The target was the adenylate kinase isoenzyme 6 homolog from Steinernema.

Target sequence: MASPRQCPNILITGTPGTGKSSLLDMLKMDHPELRSIDINDEAEVNGCYAEFDERRNCKVIDDDLLIDAIDDRMSEEEGGYVIDYHATSFFPERYFDIIVVLRTDNTLLFDRLTARGYSAEKIRENVECEIFGTIADEVKEYYPNGRILEVESNTLDDCRRTVATLGEFITKWPQVPATL

Starting antibody Fv, its heavy chain (HC) and light chain (LC) each numbered sequentially: VH: EVQLVESGPALVKPTQTLTLTCSFSGFSLSTGVIFISWIRQPPGKALEWLALILALGDQSYITYSSSLKTRLTISKDTSKSQVVLTMTNMDPVDTATYYCARGVYNRGQKPRLADLWGRGTLVTVSS VL: QPVLTQPPSASGTPGQRVTISCSGSSSKFRLLQVSWYQQVPGTAPKLLIYGNDQRASGVPDRFSGSKSATSASLAISGLQSEDEADYYCAATDISDGITLVFGGGTKLTVL

Backbone model:
Amino acid sequence: MASPRQCPNILITGTPGTGKSSLLDMLKMDHPELRSIDINDEAEVNGCYAEFDERRNCKVIDDDLLIDAIDDRMSEEEGGYVIDYHATSFFPERYFDIIVVLRTDNTLLFDRLTARGYSAEKIRENVECEIFGTIADEVKEYYPNGRILEVESNTLDDCRRTVATLGEFITKWPQVPATL
Amino acid sequence: EVQLVESGPALVKPTQTLTLTCSFSGFSLSTGVIFISWIRQPPGKALEWLALILALGDQSYITYSSSLKTRLTISKDTSKSQVVLTMTNMDPVDTATYYCARGVYNRGQKPRLADLWGRGTLVTVSS
Amino acid sequence: QPVLTQPPSASGTPGQRVTISCSGSSSKFRLLQVSWYQQVPGTAPKLLIYGNDQRASGVPDRFSGSKSATSASLAISGLQSEDEADYYCAATDISDGITLVFGGGTKLTVL
């Protein structure tokens, strides 16, 4: 990259229930200079919705409106933005210096989604998505030149190890290996 | 030793219900990411997938072949290391070797839905 | 379920490279994950390739898989006499649940 950001921008992604928000919380505790963007809050505040999905009982985000709302921040030279979100295909590749993909065992994911009160259909869809590594495949397709870190996210210790790895990346930035 | 063994009747009359048992050893459904599938092969013909089961704790994730789903039931008994397939209303065209197969999901890799196969059991439906 | 079409037969001489094709009947094929199985007559099938291009454990690197939006291929380089077998492609689709559909099979003869 010809002119790297001062602090890296980070995408935390994975199937719902893989612990994205827990990782984000821990990472911000160790690195309070990082600035998170909550995609759902942005969509609510800026009206970035296309429609309501009756089957999943949720609002559907309008990709173009969301990008319009966050593009200035994601383009800042200072950087240091962190997004946790399960959908990956609509973010421009230039937004992120590293993409973290969380992976969770099938039974544990099922239990977590059940505890969240997801419908049987939504649980089935998300467990299938995790079994086939759909998010990881999408990230490789949409971020072909990106730094991709695929990690386990089953336990608190898994989360701590990932925070430590990201901490080293942040500390060494921009003088990190071309590939991880 | 990791293996799967199919058992059931060698001969079934038309309209009867077939019950097949897959007994396995060297792994457990409760350890997380094991799929068990049933696949059949009529003599001299192609393989045909029938059903799949994955244990999710005490619950199960199950899928069936769309063309046969009204005739099929798959279940597990984790304590016995068994998976059972039931197929109703048998017909001479259902004569085939029936296999059970194991699939495995490893973190960071695509699922392998049939990486280890039983030897198969021939079921003949009389004419 | 999608229909997977394979040629009924293929042949090659020892040392040659042979490809076996597998094509889908619908646009859904681009979404499917393809696997390949080898079946020596009288035995159960053996997994060779999964996830379009991943070799199963213990499979020699002369076996390889590839996939496009409309077709998949199994390539066997350095053909050997023990490669004579039936070869099946199979597709996995998660859009309607995890399912597996087999092609009709290809009989490979080593001349």

Every structure and outcome here reflects a computer's prediction of the interface, and none was measured in a laboratory.

The first mutant changed S to T at HC position 30, in CDR-H1, and ranked worse than the start. The serine had no steady contact with the target, and the mutant could not be placed confidently, so the contacts offered no explanation.

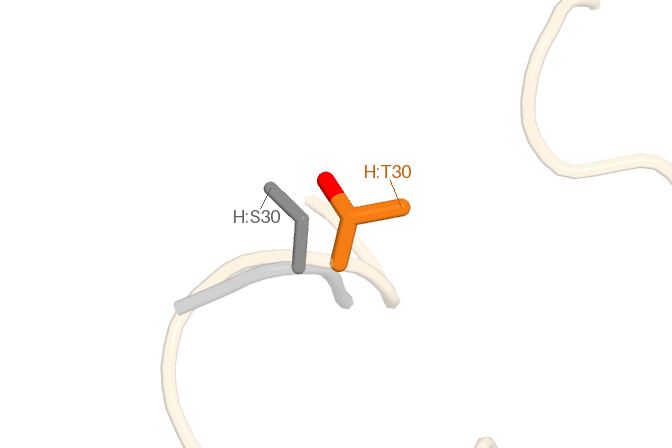
S to T at HC position 30, with the old side chain gray and the new one orange; target residues, blue in the close-ups, are too distant to appear. Only one of the repeated predictions is pictured each time, with dashes for its possible hydrogen bonds; the discussion ignores those that don't recur across predictions.

Changing Q to E at LC position 54, in CDR-L2, was predicted to impair binding. The mutation added a negative charge at a site with no regular target contact. The binding mode became uncertain for no evident reason, and the starting sequence remained the working design.

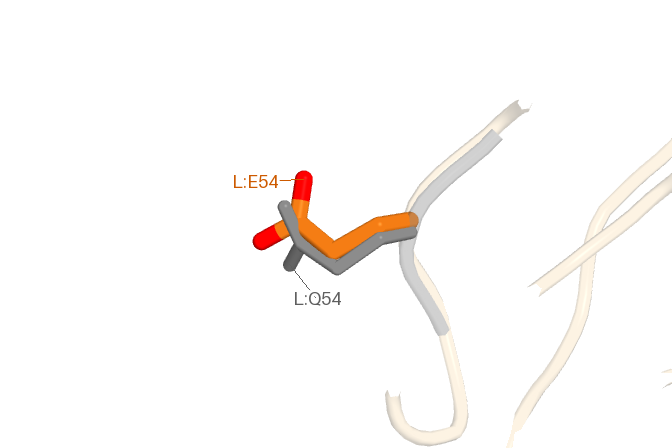
Q to E at LC position 54, overlaid on the earlier pose, with no target residue in range.

G to L at HC position 108, in CDR-H3, left the ranking about level. The glycine had only grazed target R103 and E150, and the larger leucine found no lasting partner. LC Q33 gained contact with target F132, but the mutation was not kept.

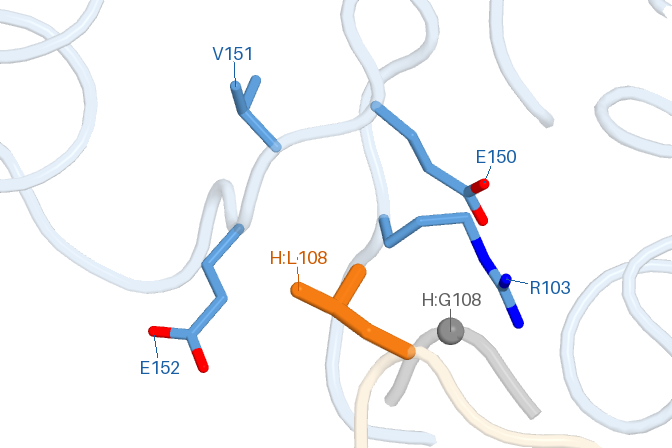
G to L at HC position 108, with target R103, E150, V151 and E152.

With F to L at HC position 35, in CDR-H1, predicted affinity rose sharply. The phenylalanine had rested against target I131, whereas the leucine made no steady contact. Elsewhere, LC Q33 gained a hydrogen bond to the backbone of target F132, and HC Y61 traded its packing and hydrogen bond with target E128 for packing on V127. HC L56 lost touch with target F110. The smaller side chain may have let its neighbors settle differently. This mutant became the working design.

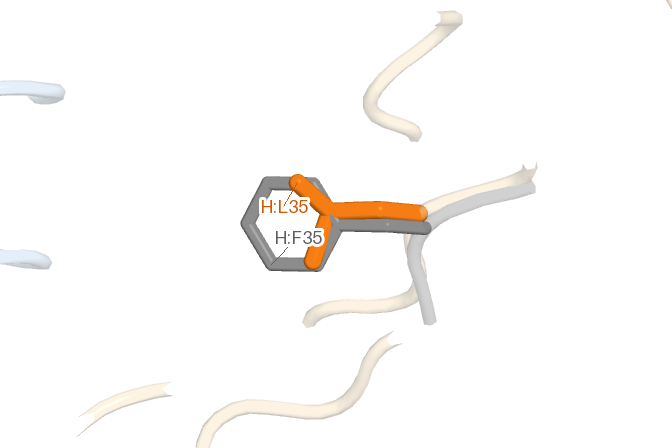
F to L at HC position 35, with the old binder overlaid on the new pose and no target residue in range.

G to P at LC position 97, in CDR-L3, was far inferior by the score. The glycine had lightly brushed target R124 and E128, and with proline no reliable pose emerged. Proline restricts the backbone, so it may have prevented a loop shape that glycine allowed.

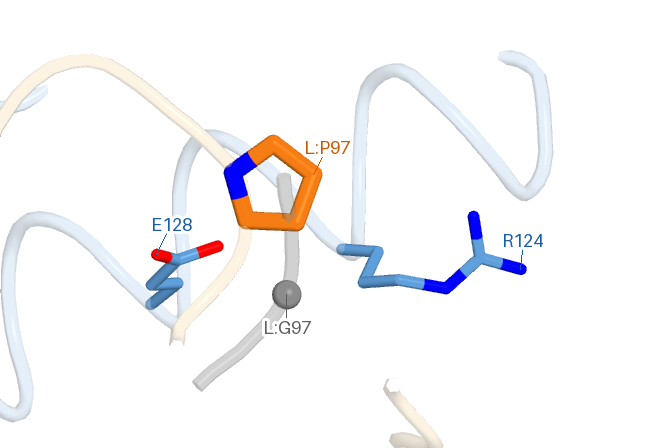
G to P at LC position 97, beside target R124 and E128.

The next mutant combined Y to R at HC position 105, I to F at LC position 94 and D to N at LC position 96, and ranked much worse. HC Y105 had hydrogen-bonded to target R103 and packed against I131. LC I94 had leaned on target F132, and LC D96 had formed a salt bridge with target R55, which neutral asparagine could not reproduce. The mutant lacked a dependable pose, and no single mutation could be blamed from this result.

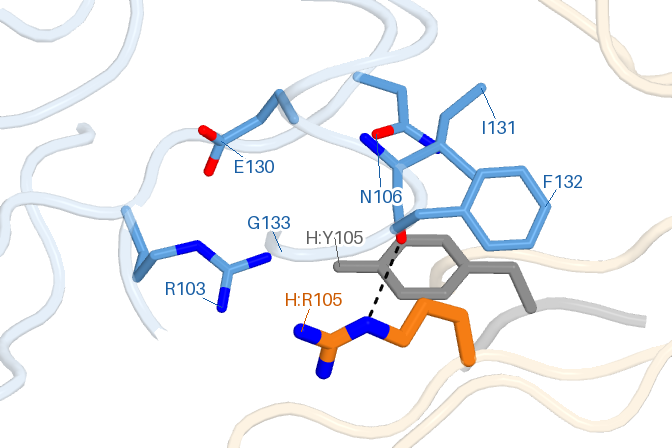
Y to R at HC position 105, with target R103, N106 and E130 through G133.

Y to A at HC position 61, R to N at LC position 30 and L to I at LC position 31 were together predicted to be very harmful. HC Y61, in CDR-H2, had lain against target R124 and V127. In CDR-L1, R30 had made a salt bridge with target E141, and L31 had packed on target E138. Losing a ring, losing a charge and reshaping a side chain could each have contributed, and the resulting complex was too uncertain to read.

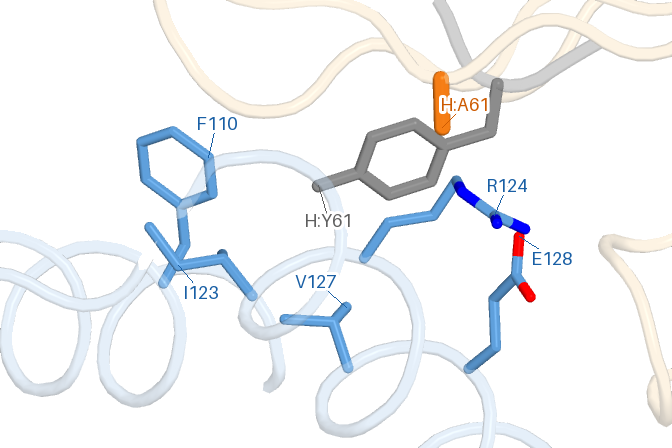
Y to A at HC position 61, with target F110, I123, R124, V127 and E128.

When T became L at LC position 92, in CDR-L3, predicted affinity fell steeply. The threonine had packed against target F132, while the leucine mutant had no trustworthy placement. Leucine is longer and branches farther from the backbone, so it may have crowded the target's ring.

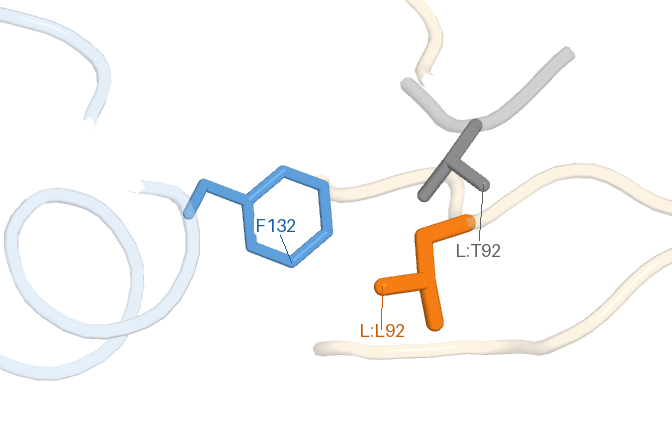
T to L at LC position 92, next to target F132.

Another mutant carried Y to M at HC position 61, L to R at LC position 31 and S to I at LC position 95, and ranked far worse. It replaced the ring on target R124 and V127 with a flexible chain, and the leucine on target E138 with a charged one. LC S95 had no stable contact to lose. The model could not settle on a pose, and the separate effects remained unknown.

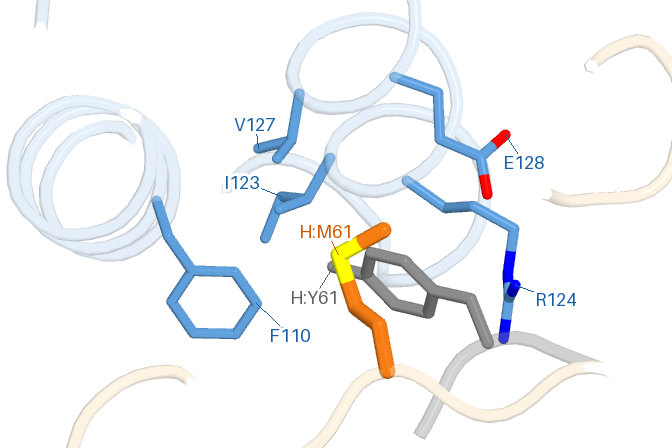
Y to M at HC position 61, with target F110, I123, R124, V127 and E128.

P to A at HC position 111, in CDR-H3, was inferior by the score. The proline had nestled against target I131 and F132. Alanine held neither contact, and the antibody adopted a different pose. The proline ring probably supplied both a nonpolar surface and a constraint on the loop.

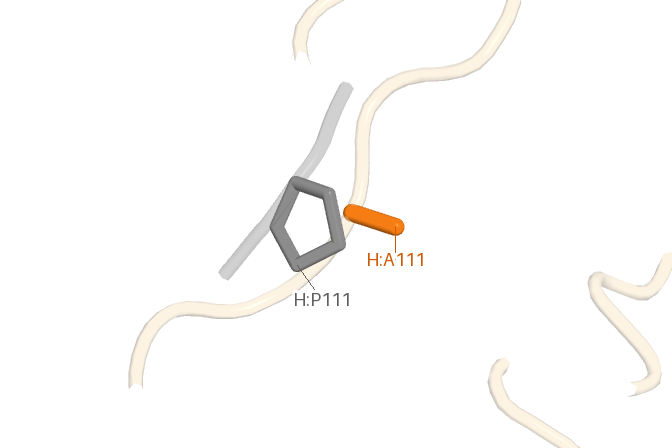
P to A at HC position 111, with the old binder overlaid on the new pose and no target residue in range.

S to T at HC position 30, T to V at LC position 92 and I to T at LC position 98 were jointly predicted to improve binding. HC T30 stayed clear of the target. LC V92, close to threonine in shape but nonpolar, maintained the packing on target F132. LC I98 had packed on target E128 and F132; threonine kept the F132 contact and hydrogen-bonded to E128 through both side chain and backbone.

Meanwhile, HC V33 took over from HC P111 against target I131, and both HC L113 and LC Q33 lost their contacts with target F132. A hydroxyl plausibly suited the acidic E128 better than a hydrocarbon did, but no mutant isolated that effect. All three mutations entered the working design.

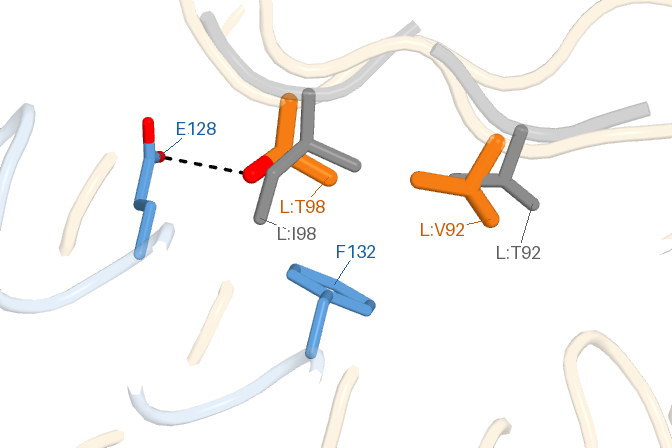
I to T at LC position 98 and T to V at LC position 92, with target E128 and F132.

L to F at HC position 35, restoring the original residue, was superior by the score. The leucine had no steady partner, but the ring now packed on target F132, rather than I131 as at the start. HC L54 reached target E128, HC K110 formed a salt bridge with target D137, and HC P111 regained target I131 as HC V33 left it. HC Y61 lost target V127, and HC T63 lost a hydrogen bond to target R124. The value of phenylalanine here apparently depended on its surroundings, perhaps the altered CDR-L3. The reversion was carried forward.

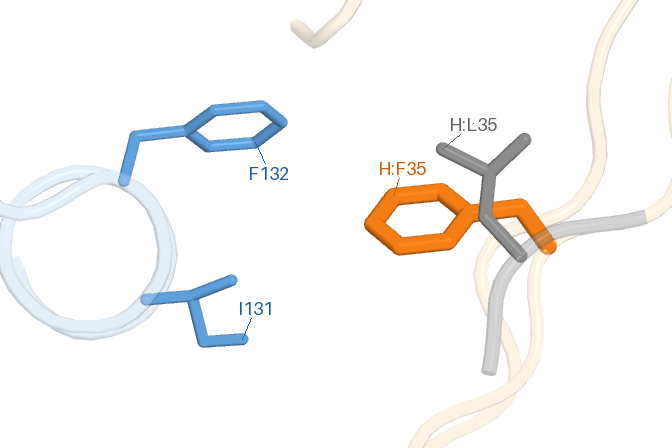
L to F at HC position 35, with target I131 and F132.

R to K at LC position 30 was predicted to be harmless but no more helpful. Arginine had packed and formed a salt bridge with target E141, while lysine lay against target Y142 instead. That salt bridge therefore seemed replaceable. The working design retained arginine.

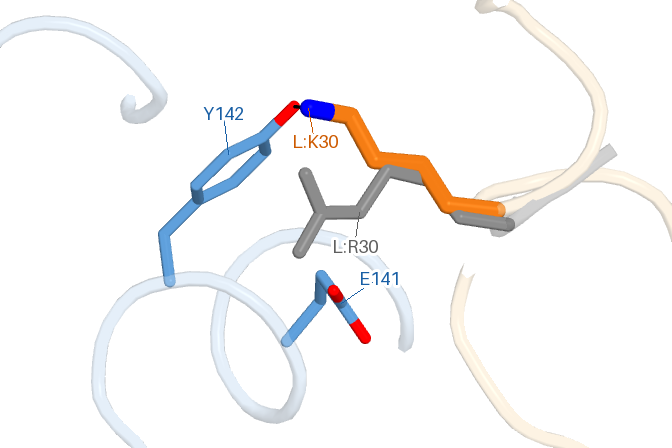
R to K at LC position 30, with target E141 and Y142.

P to L at HC position 111 was predicted to impair binding severely. Proline had again been touching target I131 and F132, and the leucine mutant yielded no convincing pose. Since alanine had also fared worse, proline's compact, rigid shape probably mattered more than nonpolar character alone.

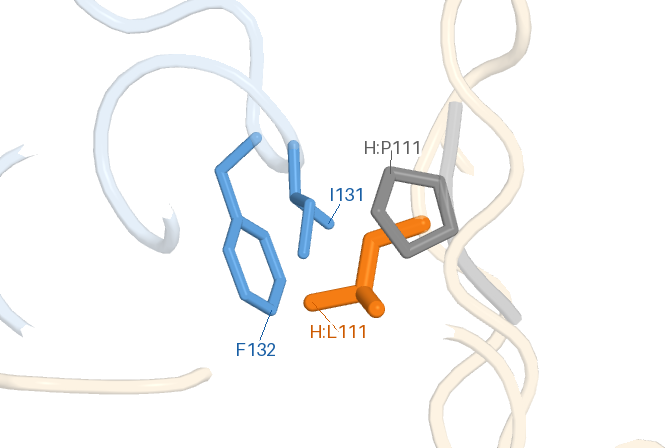
P to L at HC position 111, overlaid on the earlier pose, with target I131 and F132.

Y to R at HC position 105, this time alone, ranked far worse. The tyrosine had packed on target I131, and with arginine the antibody's position was unresolved. A flexible, positive side chain was probably a poor substitute for a ring against this nonpolar residue, especially near target R103.

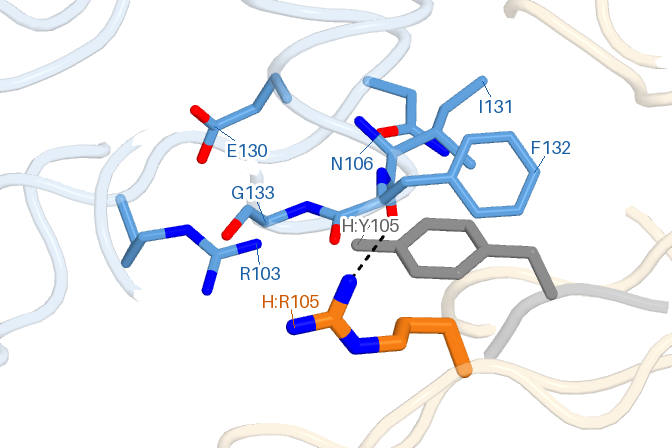
Y to R at HC position 105, with target R103, N106 and E130 through G133.

The best design overall was the mutant with HC F35 restored, which ranked far better than the start and had a confidently predicted interface. Its net mutations were S to T at HC position 30, T to V at LC position 92 and I to T at LC position 98.

Final design: VH: EVQLVESGPALVKPTQTLTLTCSFSGFSLTTGVIFISWIRQPPGKALEWLALILALGDQSYITYSSSLKTRLTISKDTSKSQVVLTMTNMDPVDTATYYCARGVYNRGQKPRLADLWGRGTLVTVSS VL: QPVLTQPPSASGTPGQRVTISCSGSSSKFRLLQVSWYQQVPGTAPKLLIYGNDQRASGVPDRFSGSKSATSASLAISGLQSEDEADYYCAAVDISDGTTLVFGGGTKLTVL

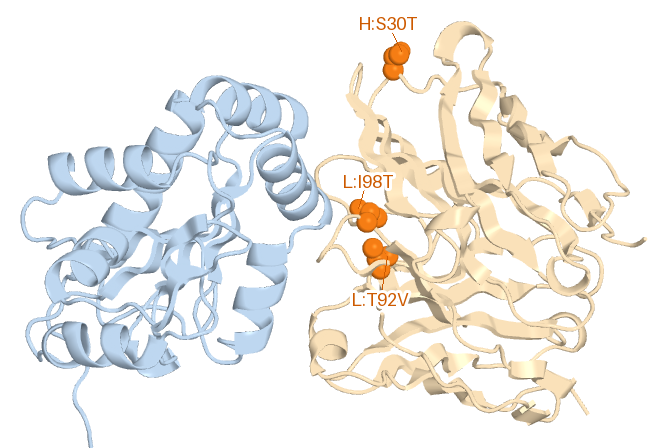
The final complex, with the target pale blue, the binder pale orange and side chains that differ from the start as orange spheres.

The predictions favored a close-fitting, largely nonpolar cover over the target's helical I131 and F132. HC Y105 and P111 covered I131, while HC F35, P111 and L113 joined LC V92, I94 and T98 around F132. The best-supported preferences were tyrosine over arginine at HC 105, proline at HC 111, and a small, beta-branched residue at LC 92. The choice at HC 35 depended on context.

Around that center, the favored design met acidic target residues with polar partners: LC T98 for E128, HC K110 and LC Q33 for D137, HC R107 for D105, and LC R30 for E141, though lysine served about as well at LC 30. HC Y61 on target R124 and LC L31 on target E138, E141 and Y142 also appeared worth keeping, but were changed only in combinations. The predictions argued against leucine at LC 92, proline at LC 97, alanine or leucine at HC 111, and arginine at HC 105.